The target was a putative quinol monooxygenase from Hyphomicrobiales.

Target sequence: VTQIHSASRRDHYRPVSGGAKMSSPTQPETYVITFHVFPDQVSRFRALLDPVLDAMRHEQTFVRSTLHVDPERRNVFQLHETWTDRENVLNVQLNRPYRAAWHENLDALLVEPRHVAIWTVARSD

Starting nanobody, numbered sequentially along its chain: QVQLVESGGGLVQPGGSLRLSCAASGFTLPILYMGWYRQAPGKQRELVARFTRRGITIYADSVKGRFTISGDNAKNTVYLQMNSLKPEDTAVYYCNAVSGDWNGYTSPENYWGQGTQVTVSS

Structure prediction before any mutation:
Amino acid sequence: VTQIHSASRRDHYRPVSGGAKMSSPTQPETYVITFHVFPDQVSRFRALLDPVLDAMRHEQTFVRSTLHVDPERRNVFQLHETWTDRENVLNVQLNRPYRAAWHENLDALLVEPRHVAIWTVARSD
Amino acid sequence: QVQLVESGGGLVQPGGSLRLSCAASGFTLPILYMGWYRQAPGKQRELVARFTRRGITIYADSVKGRFTISGDNAKNTVYLQMNSLKPEDTAVYYCNAVSGDWNGYTSPENYWGQGTQVTVSS
């Protein structure tokens, strides 16, 4: 597994009267990841990504994910992933074996490096 | 300080060969891939070839079968063997390196060399 180095059950979307998860932040974080995929690699991109998304939704620290596609550029995707525990993401989730094929192949699929931004969830409905 | 040191460009006749090399140093995060882009006058910069940390190679259609990218991961060095050169290959060739934690939730860093001229002319 290619280690990308160094990086939960939902608590923050519910009213919590002092019952926040231990060590987790009191607010979940959303990772917004933009991928510019070579046009002839879109099917392979999905074939590698979809199994990761299928598996990760069962993780205890997972909240939600949404994969968007640019309506005018069908080879541009944006993934929004919300997790409750940054340390769990960095130290556990990135090392999951089910991410291995995705990690090993992603650099060959992209026109340019992915862009990542991290936001704290202020409200979700 | 990150450095990309390029060599191997020059003037060559059509049908000739050149070998470019690019050595990377000064990175504090792993290099995820290295490669070569080129830019001819009046054109946009385009990918020529890429070599990933896992040894996967990518080529532009216009160079497949003529150019070969290879790497020495122990030395953070990438090579581009350019055979059967054509006037259309005339351009400034730029070494590119991208570094970062693979699937860390930060954006990788994108670095460029100063470029080396390749001119294919009779």

All structures and outcomes below came from a structural model, so they are plausible predictions that no experiment has checked.

The first step combined Y33W in the binder's CDR1 with W102R in CDR3. Tyr33 had rested against the target's Asp107, and Trp102 against its Ile4. The pair ranked higher than the starting design and became the baseline. In a shifted pose, Trp33 kept the contact with Asp107 and also reached target Glu112 and Pro113, while Arg102 found no lasting partner and binder Ile56 left target Asn105. The larger indole probably helped by covering more of the target's surface, although this step did not separate the two mutations.

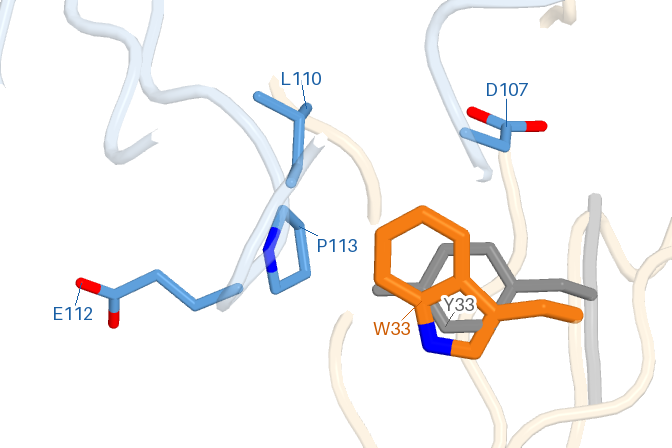
Y33W is shown with the old side chain in gray, the new one in orange, and target Asp107, Leu110, Glu112 and Pro113 in blue. Each close-up shows one of several predicted models, with close polar atoms joined by dashes; some don't hold up in repeat predictions, and the text doesn't count them.

The second step made D101Y and G104A in CDR3. Asp101 had only grazed the target's Arg114, whereas Gly104 had formed a backbone hydrogen bond to it. The variant ranked far lower, and the model could not place it reliably on the target. Glycine allows backbone shapes that alanine disfavors, so the loop may have been distorted, but the bulky new tyrosine could also have been responsible.

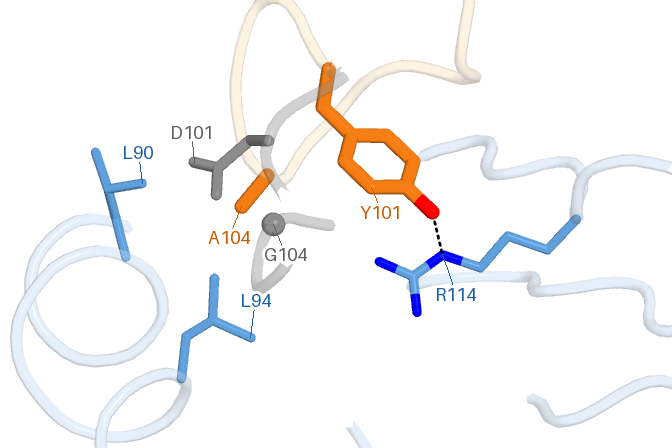
G104A and D101Y are shown with target Leu90, Leu94 and Arg114.

Next, W33Y was paired with N110F. The binder's Trp33 had covered target Asp107, Glu112 and Pro113, and its Asn110 had touched the same proline. This combination was predicted to be severely damaging. No dependable complex emerged. Both mutations altered the surroundings of Pro113, which suggested a sensitive patch without showing which change mattered.

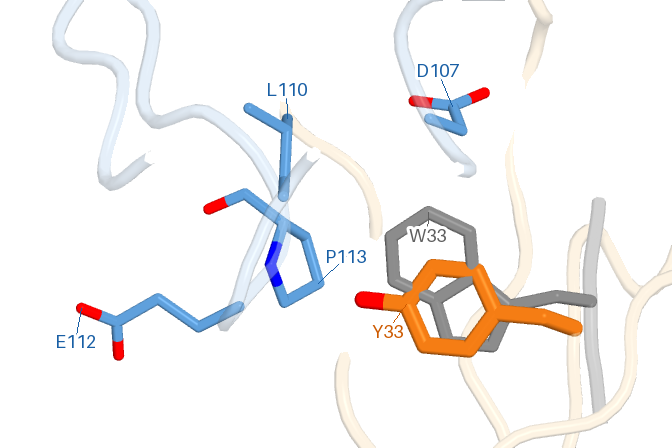
W33Y appears beside target Asp107, Leu110, Glu112 and Pro113.

Step four introduced N103Y and S107W in CDR3. Asn103 had lain against the target's His103 and hydrogen bonded to it, while Ser107 had bonded to the backbone of target Val116. The design fell far below the baseline, and its position on the target became uncertain. Large aromatic rings were probably poor substitutes for small polar groups at one or both sites.

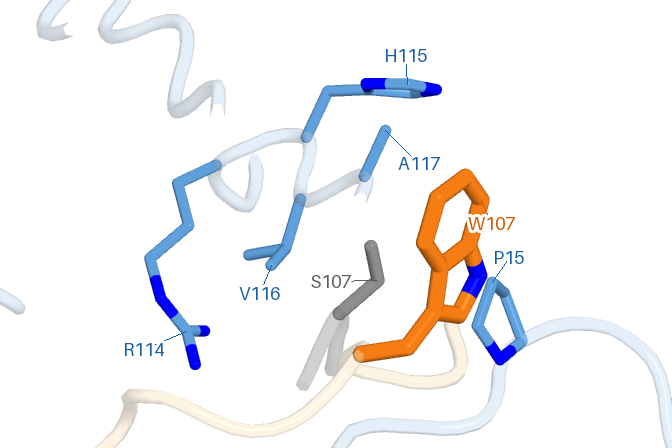
S107W is drawn with target Pro15, Arg114, His115, Val116 and Ala117.

In step five, W33Y came with T52R in CDR2. Trp33 had spanned target Asp107, Glu112 and Pro113, and Thr52 had made only marginal contact with Asp107. The result ranked lower. Arg52 formed a salt bridge with target Glu104 and a hydrogen bond to its backbone, and binder Arg50 gained contact with target Phe38. However, the pose moved, Tyr33 reached only Asp107, binder Arg54 left Glu104, and binder Ile56 and Ile58 left target Ala108. The new salt bridge apparently did not repay the lost packing.

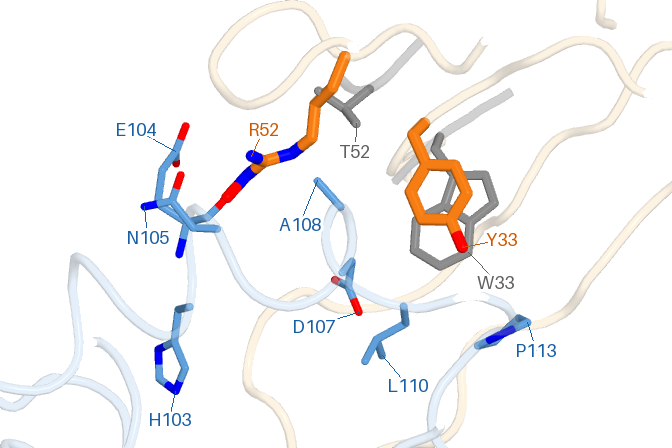
W33Y and T52R are shown among target residues including Glu104, Asp107, Ala108 and Pro113.

Step six was the single mutation R50Y in CDR2. Arg50 had donated hydrogen bonds to the backbone of target Asp107, Leu110 and Val111, where a helix gave way to a loop. The change was predicted to be highly damaging and left no trustworthy pose. Carbonyl oxygens exposed at a helix end suit a positive group with several donors, and tyrosine's lone hydroxyl was unlikely to serve them as well.

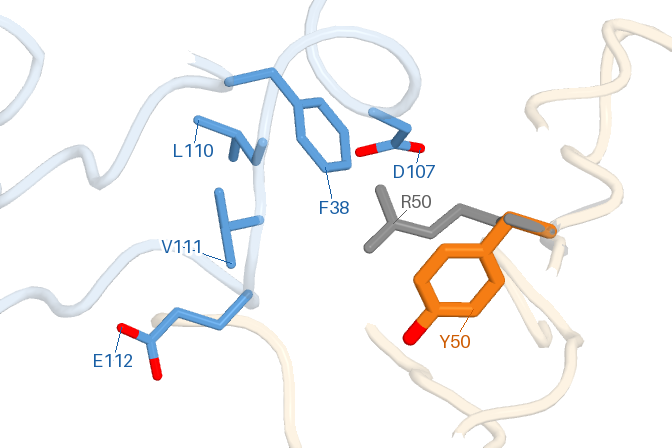
R50Y, with the variant laid onto the earlier design's pose, is shown near target Phe38, Asp107, Leu110, Val111 and Glu112.

The seventh step joined R102H and Y105I in CDR3. Arg102 had lacked a stable contact. Tyr105 had packed against target Tyr31, Ile33, Glu81, Val89 and Leu94, with hydrogen bonds to Glu81 and Arg99. This variant ranked higher, and both mutations entered the baseline. His102 now touched target His103, and Ile105 sat among target Tyr31, Arg86, Leu90 and Ile118, although binder Thr106 lost a backbone hydrogen bond to target Arg114. A branched aliphatic side chain may have fitted this largely hydrophobic patch better, but the histidine could have contributed too.

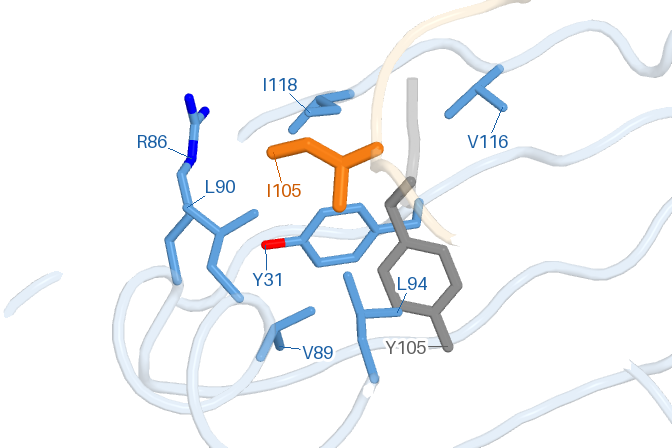
Y105I is shown with target Tyr31, Arg86, Val89, Leu90, Leu94, Val116 and Ile118.

P108L followed on its own. In CDR3, Pro108 had rested on the target's Pro113 and Arg114. The leucine variant ranked far lower. Leu108 touched the same residues, and the only loss was between binder Thr52 and target Asp107, so the contacts explained little of the drop. Proline restricts its own backbone and may have held the loop in a useful shape.

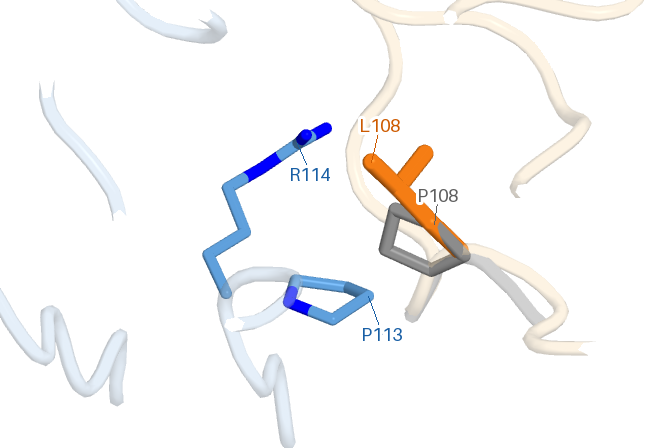
P108L appears next to target Pro113 and Arg114.

Step nine combined I58V in CDR2 with S107D in CDR3. Ile58 had touched target Ala108, and Ser107 had lain against target His115 while bonding to the Val116 backbone. Together they were predicted to be damaging. Both new residues kept those contacts, and binder Ile56 gained one with target Asn105. Yet binder Gly104 lost its hydrogen bond to target Arg114, and binder Asp61 came close to target Asp40. The missing bond and the repulsion between acids were plausible costs, though neither could be assigned to one mutation.

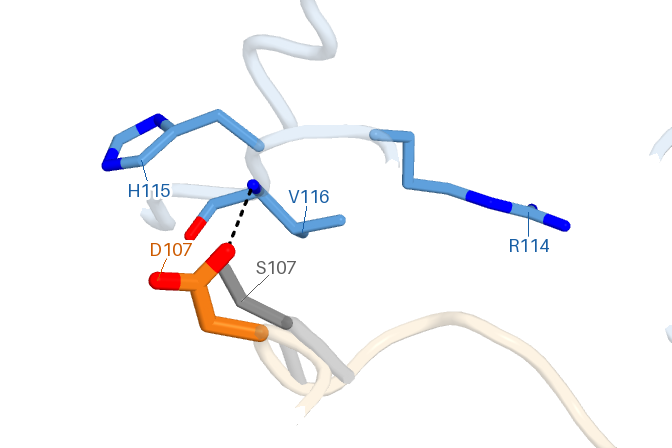
S107D is drawn with target Arg114, His115 and Val116.

The tenth step made R54E in CDR2 and S107P in CDR3. Arg54 had just brushed target Glu104, and Ser107 had engaged target His115 and the Val116 backbone. The design ranked below the baseline. Glu54 packed against Glu104 but brought its negative charge near target Asp107, while Pro107 touched Val116 without a hydrogen bond. Either could have hurt, since that helix was already acidic and proline has no donor to offer a backbone.

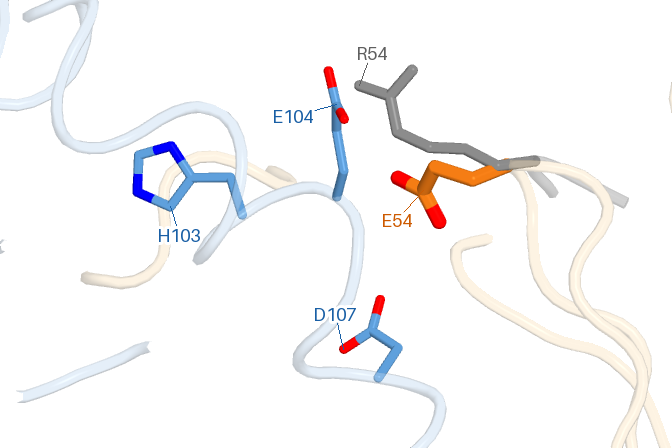
R54E is shown beside target His103, Glu104 and Asp107.

Step eleven, S107N, changed only the binder serine that had contacted target His115 and bonded to the Val116 backbone. It ranked lower. Asn107 preserved both interactions and added packing against Val116, but the pose shifted. The longer side chain may have kept its hydrogen bond only by displacing the binder, so an added contact did not mean a better fit.

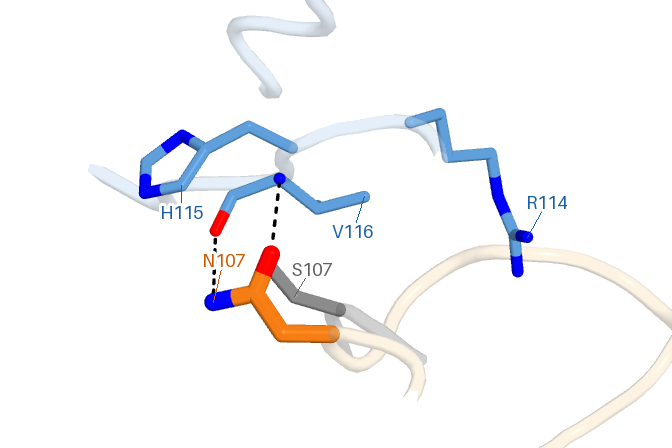
S107N appears with target Arg114, His115 and Val116.

In step twelve, D101S accompanied I105Y in CDR3. Asp101 had scarcely reached target Arg114, and Ile105 had nestled among target Tyr31, Arg86, Leu90 and Ile118. The model predicted this pair to be strongly damaging. In an altered pose, Ser101 made a backbone hydrogen bond to Arg114, while Tyr105 touched target Tyr31, Val89, Leu90 and Leu94 but missed Arg86 and Ile118. Like step seven, this pointed to a preference for isoleucine, although neither comparison isolated it.

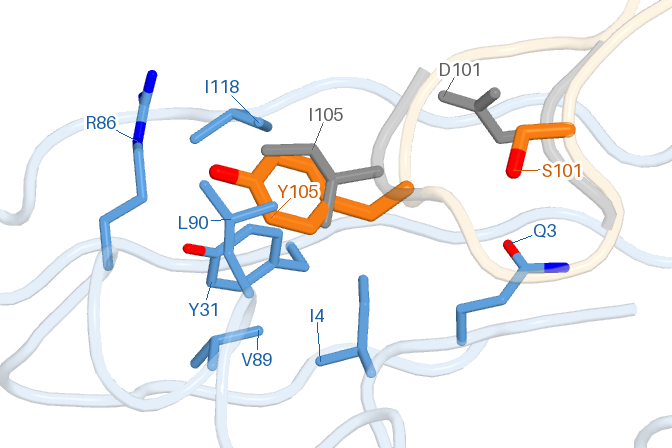
I105Y and D101S are shown with target residues including Tyr31, Arg86, Val89, Leu90 and Ile118.

Step thirteen brought N103Q and I105V into the same loop. Asn103 had touched target Leu94 and His103 and bonded to the Leu94 backbone, and Ile105 had contacted target Tyr31, Arg86, Leu90 and Ile118. The variant ranked lower. The pose moved, Gln103 kept the packing without the hydrogen bond, and Val105 retained only Tyr31 and Leu90. Both mutations were conservative, but glutamine was perhaps too long for its site and valine too short.

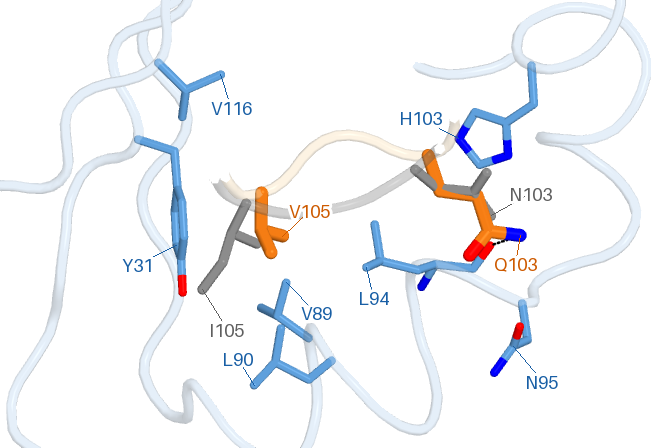
I105V and N103Q are drawn with target residues including Tyr31, Leu90, Leu94 and His103.

W33Y and I58V were then made together. The binder's Trp33 had covered target Asp107, Glu112 and Pro113, and its Ile58 had met target Ala108. This design ranked far lower. Val58 still touched Ala108 in the shifted pose, but Tyr33 reached only Asp107. Every return to tyrosine had thus accompanied a drop, which supported a role for the larger ring, though another mutation was always present.

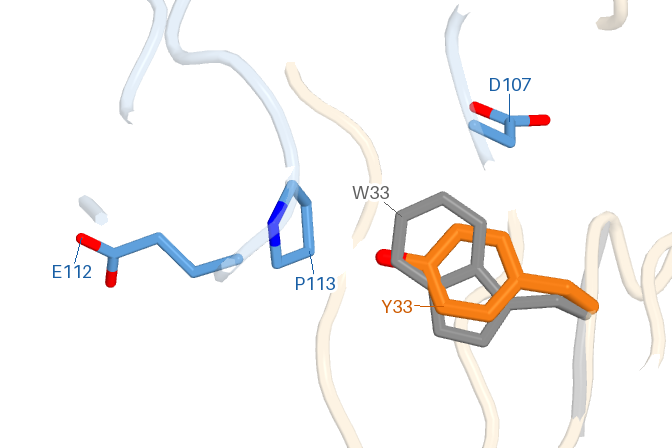
W33Y, with the old binder laid onto the new pose, is shown against target Asp107, Glu112 and Pro113.

Step fifteen paired R50Y with I56Q in CDR2. Arg50 had bonded to the backbone of target Asp107, Leu110 and Val111, while Ile56 had skimmed target Glu104, Asn105 and Ala108. The pair was predicted to be very damaging, and the binder could not be positioned with confidence. Since R50Y alone had done the same, the step revealed little about Gln56.

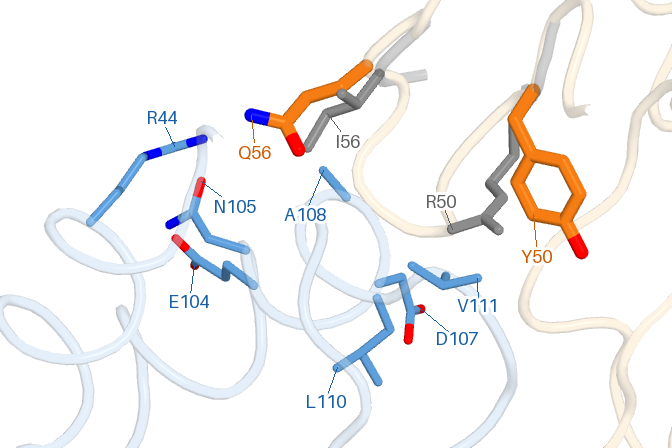
R50Y and I56Q, laid onto the earlier design's pose, appear with target residues including Asn105, Asp107, Ala108, Leu110 and Val111.

Step sixteen was S107L, again replacing the CDR3 serine that had touched target His115 and bonded to the Val116 backbone. It ranked far below the baseline, with no reliable pose. Leucine's side chain is larger and cannot form a hydrogen bond. Alongside the milder loss with asparagine, this suggested that both small size and a donor group mattered beside the target strand.

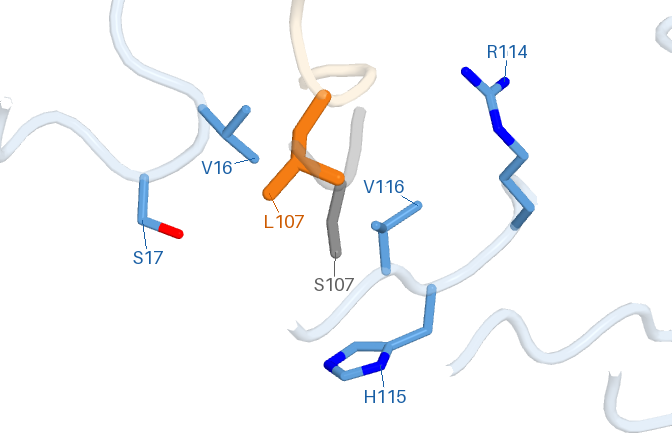
S107L is shown with target Val16, Ser17, Arg114, His115 and Val116.

In step seventeen, R50H in CDR2 was combined with P108D in CDR3. Arg50 had held the target backbone at Asp107, Leu110 and Val111, and Pro108 had lain on target Pro113 and Arg114. The variant ranked far lower, and the model settled on no convincing complex. Histidine probably lacked arginine's reach and steady charge, but replacing the proline had also been costly before.

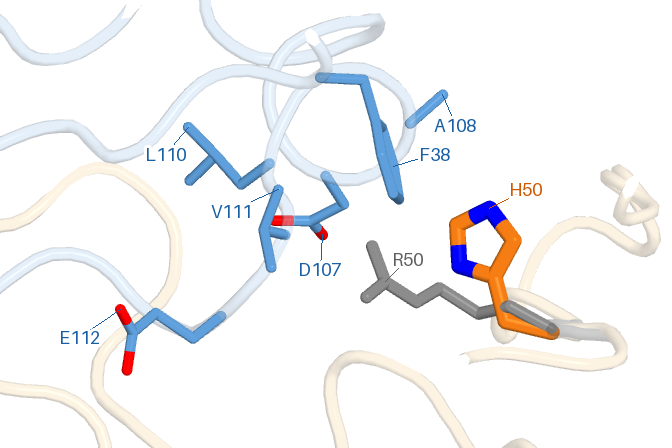
R50H, laid onto the earlier design's pose, is drawn near target Phe38, Asp107, Ala108, Leu110, Val111 and Glu112.

Step eighteen made R54H alone in CDR2, where Arg54 had made only glancing contact with target Glu104. The mutation was predicted to be advantageous and was kept. His54 packed against Glu104, and nearby binder residues gained contacts: Thr52 with target Ala108, Ile56 with target Asn105, and Ile58 with target Phe38. The compact ring may have let CDR2 settle closer to the helix without the negative charge that glutamate had brought.

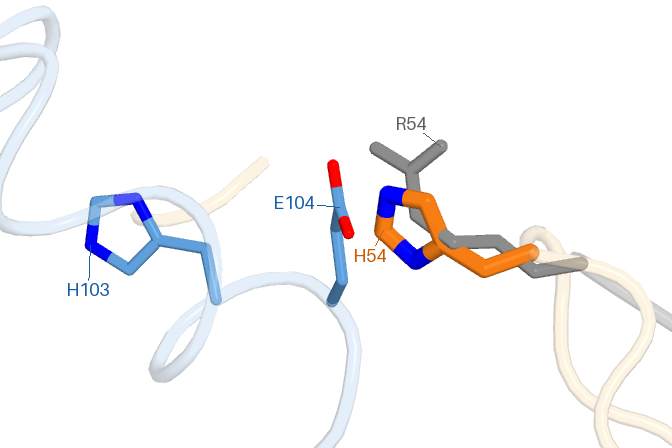
R54H appears beside target His103 and Glu104.

The best design overall carried Y33W, R54H, W102H and Y105I, with position 102 having passed through arginine. It ranked far higher than the starting nanobody, and its interface was predicted with confidence.

Final sequence: QVQLVESGGGLVQPGGSLRLSCAASGFTLPILWMGWYRQAPGKQRELVARFTRHGITIYADSVKGRFTISGDNAKNTVYLQMNSLKPEDTAVYYCNAVSGDHNGITSPENYWGQGTQVTVSS

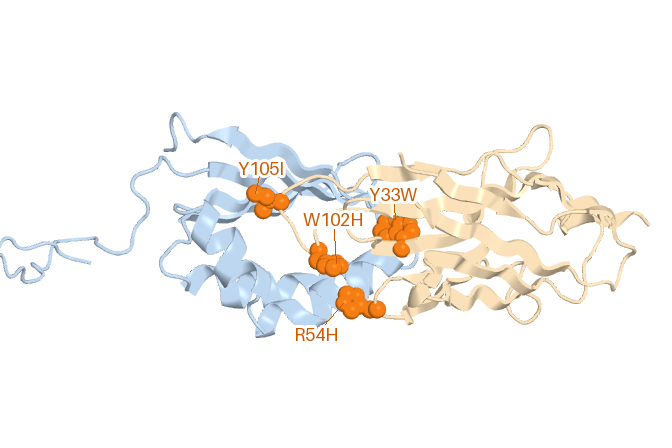
The whole final complex is shown with the target in pale blue, the binder in pale orange, and the side chains that differ from the start as orange spheres.

Taken together, the predictions favored a binder that followed the target from the helix around Asp107, through the Pro113 loop, to the strand at Val116. Single mutations gave the clearest support to the binder's Arg50 for bonding to the backbone at the helix end, a small hydrogen-bonding Ser107 beside the strand, a rigid Pro108 against the loop, and a compact His54 at target Glu104. Paired mutations suggested a broad tryptophan ring at binder position 33 and an isoleucine at 105 for the patch around target Tyr31, Leu90 and Ile118. Less directly, they supported keeping the binder's Ile58, Asn103, Gly104 and Asn110.

The predictions disfavored removing the binder's Arg50 or Pro108 and enlarging its Ser107. More tentatively, they argued against a smaller ring at position 33, tyrosine or valine at 105, an acid facing the acidic helix, and any new salt bridge gained at the expense of the surrounding packing.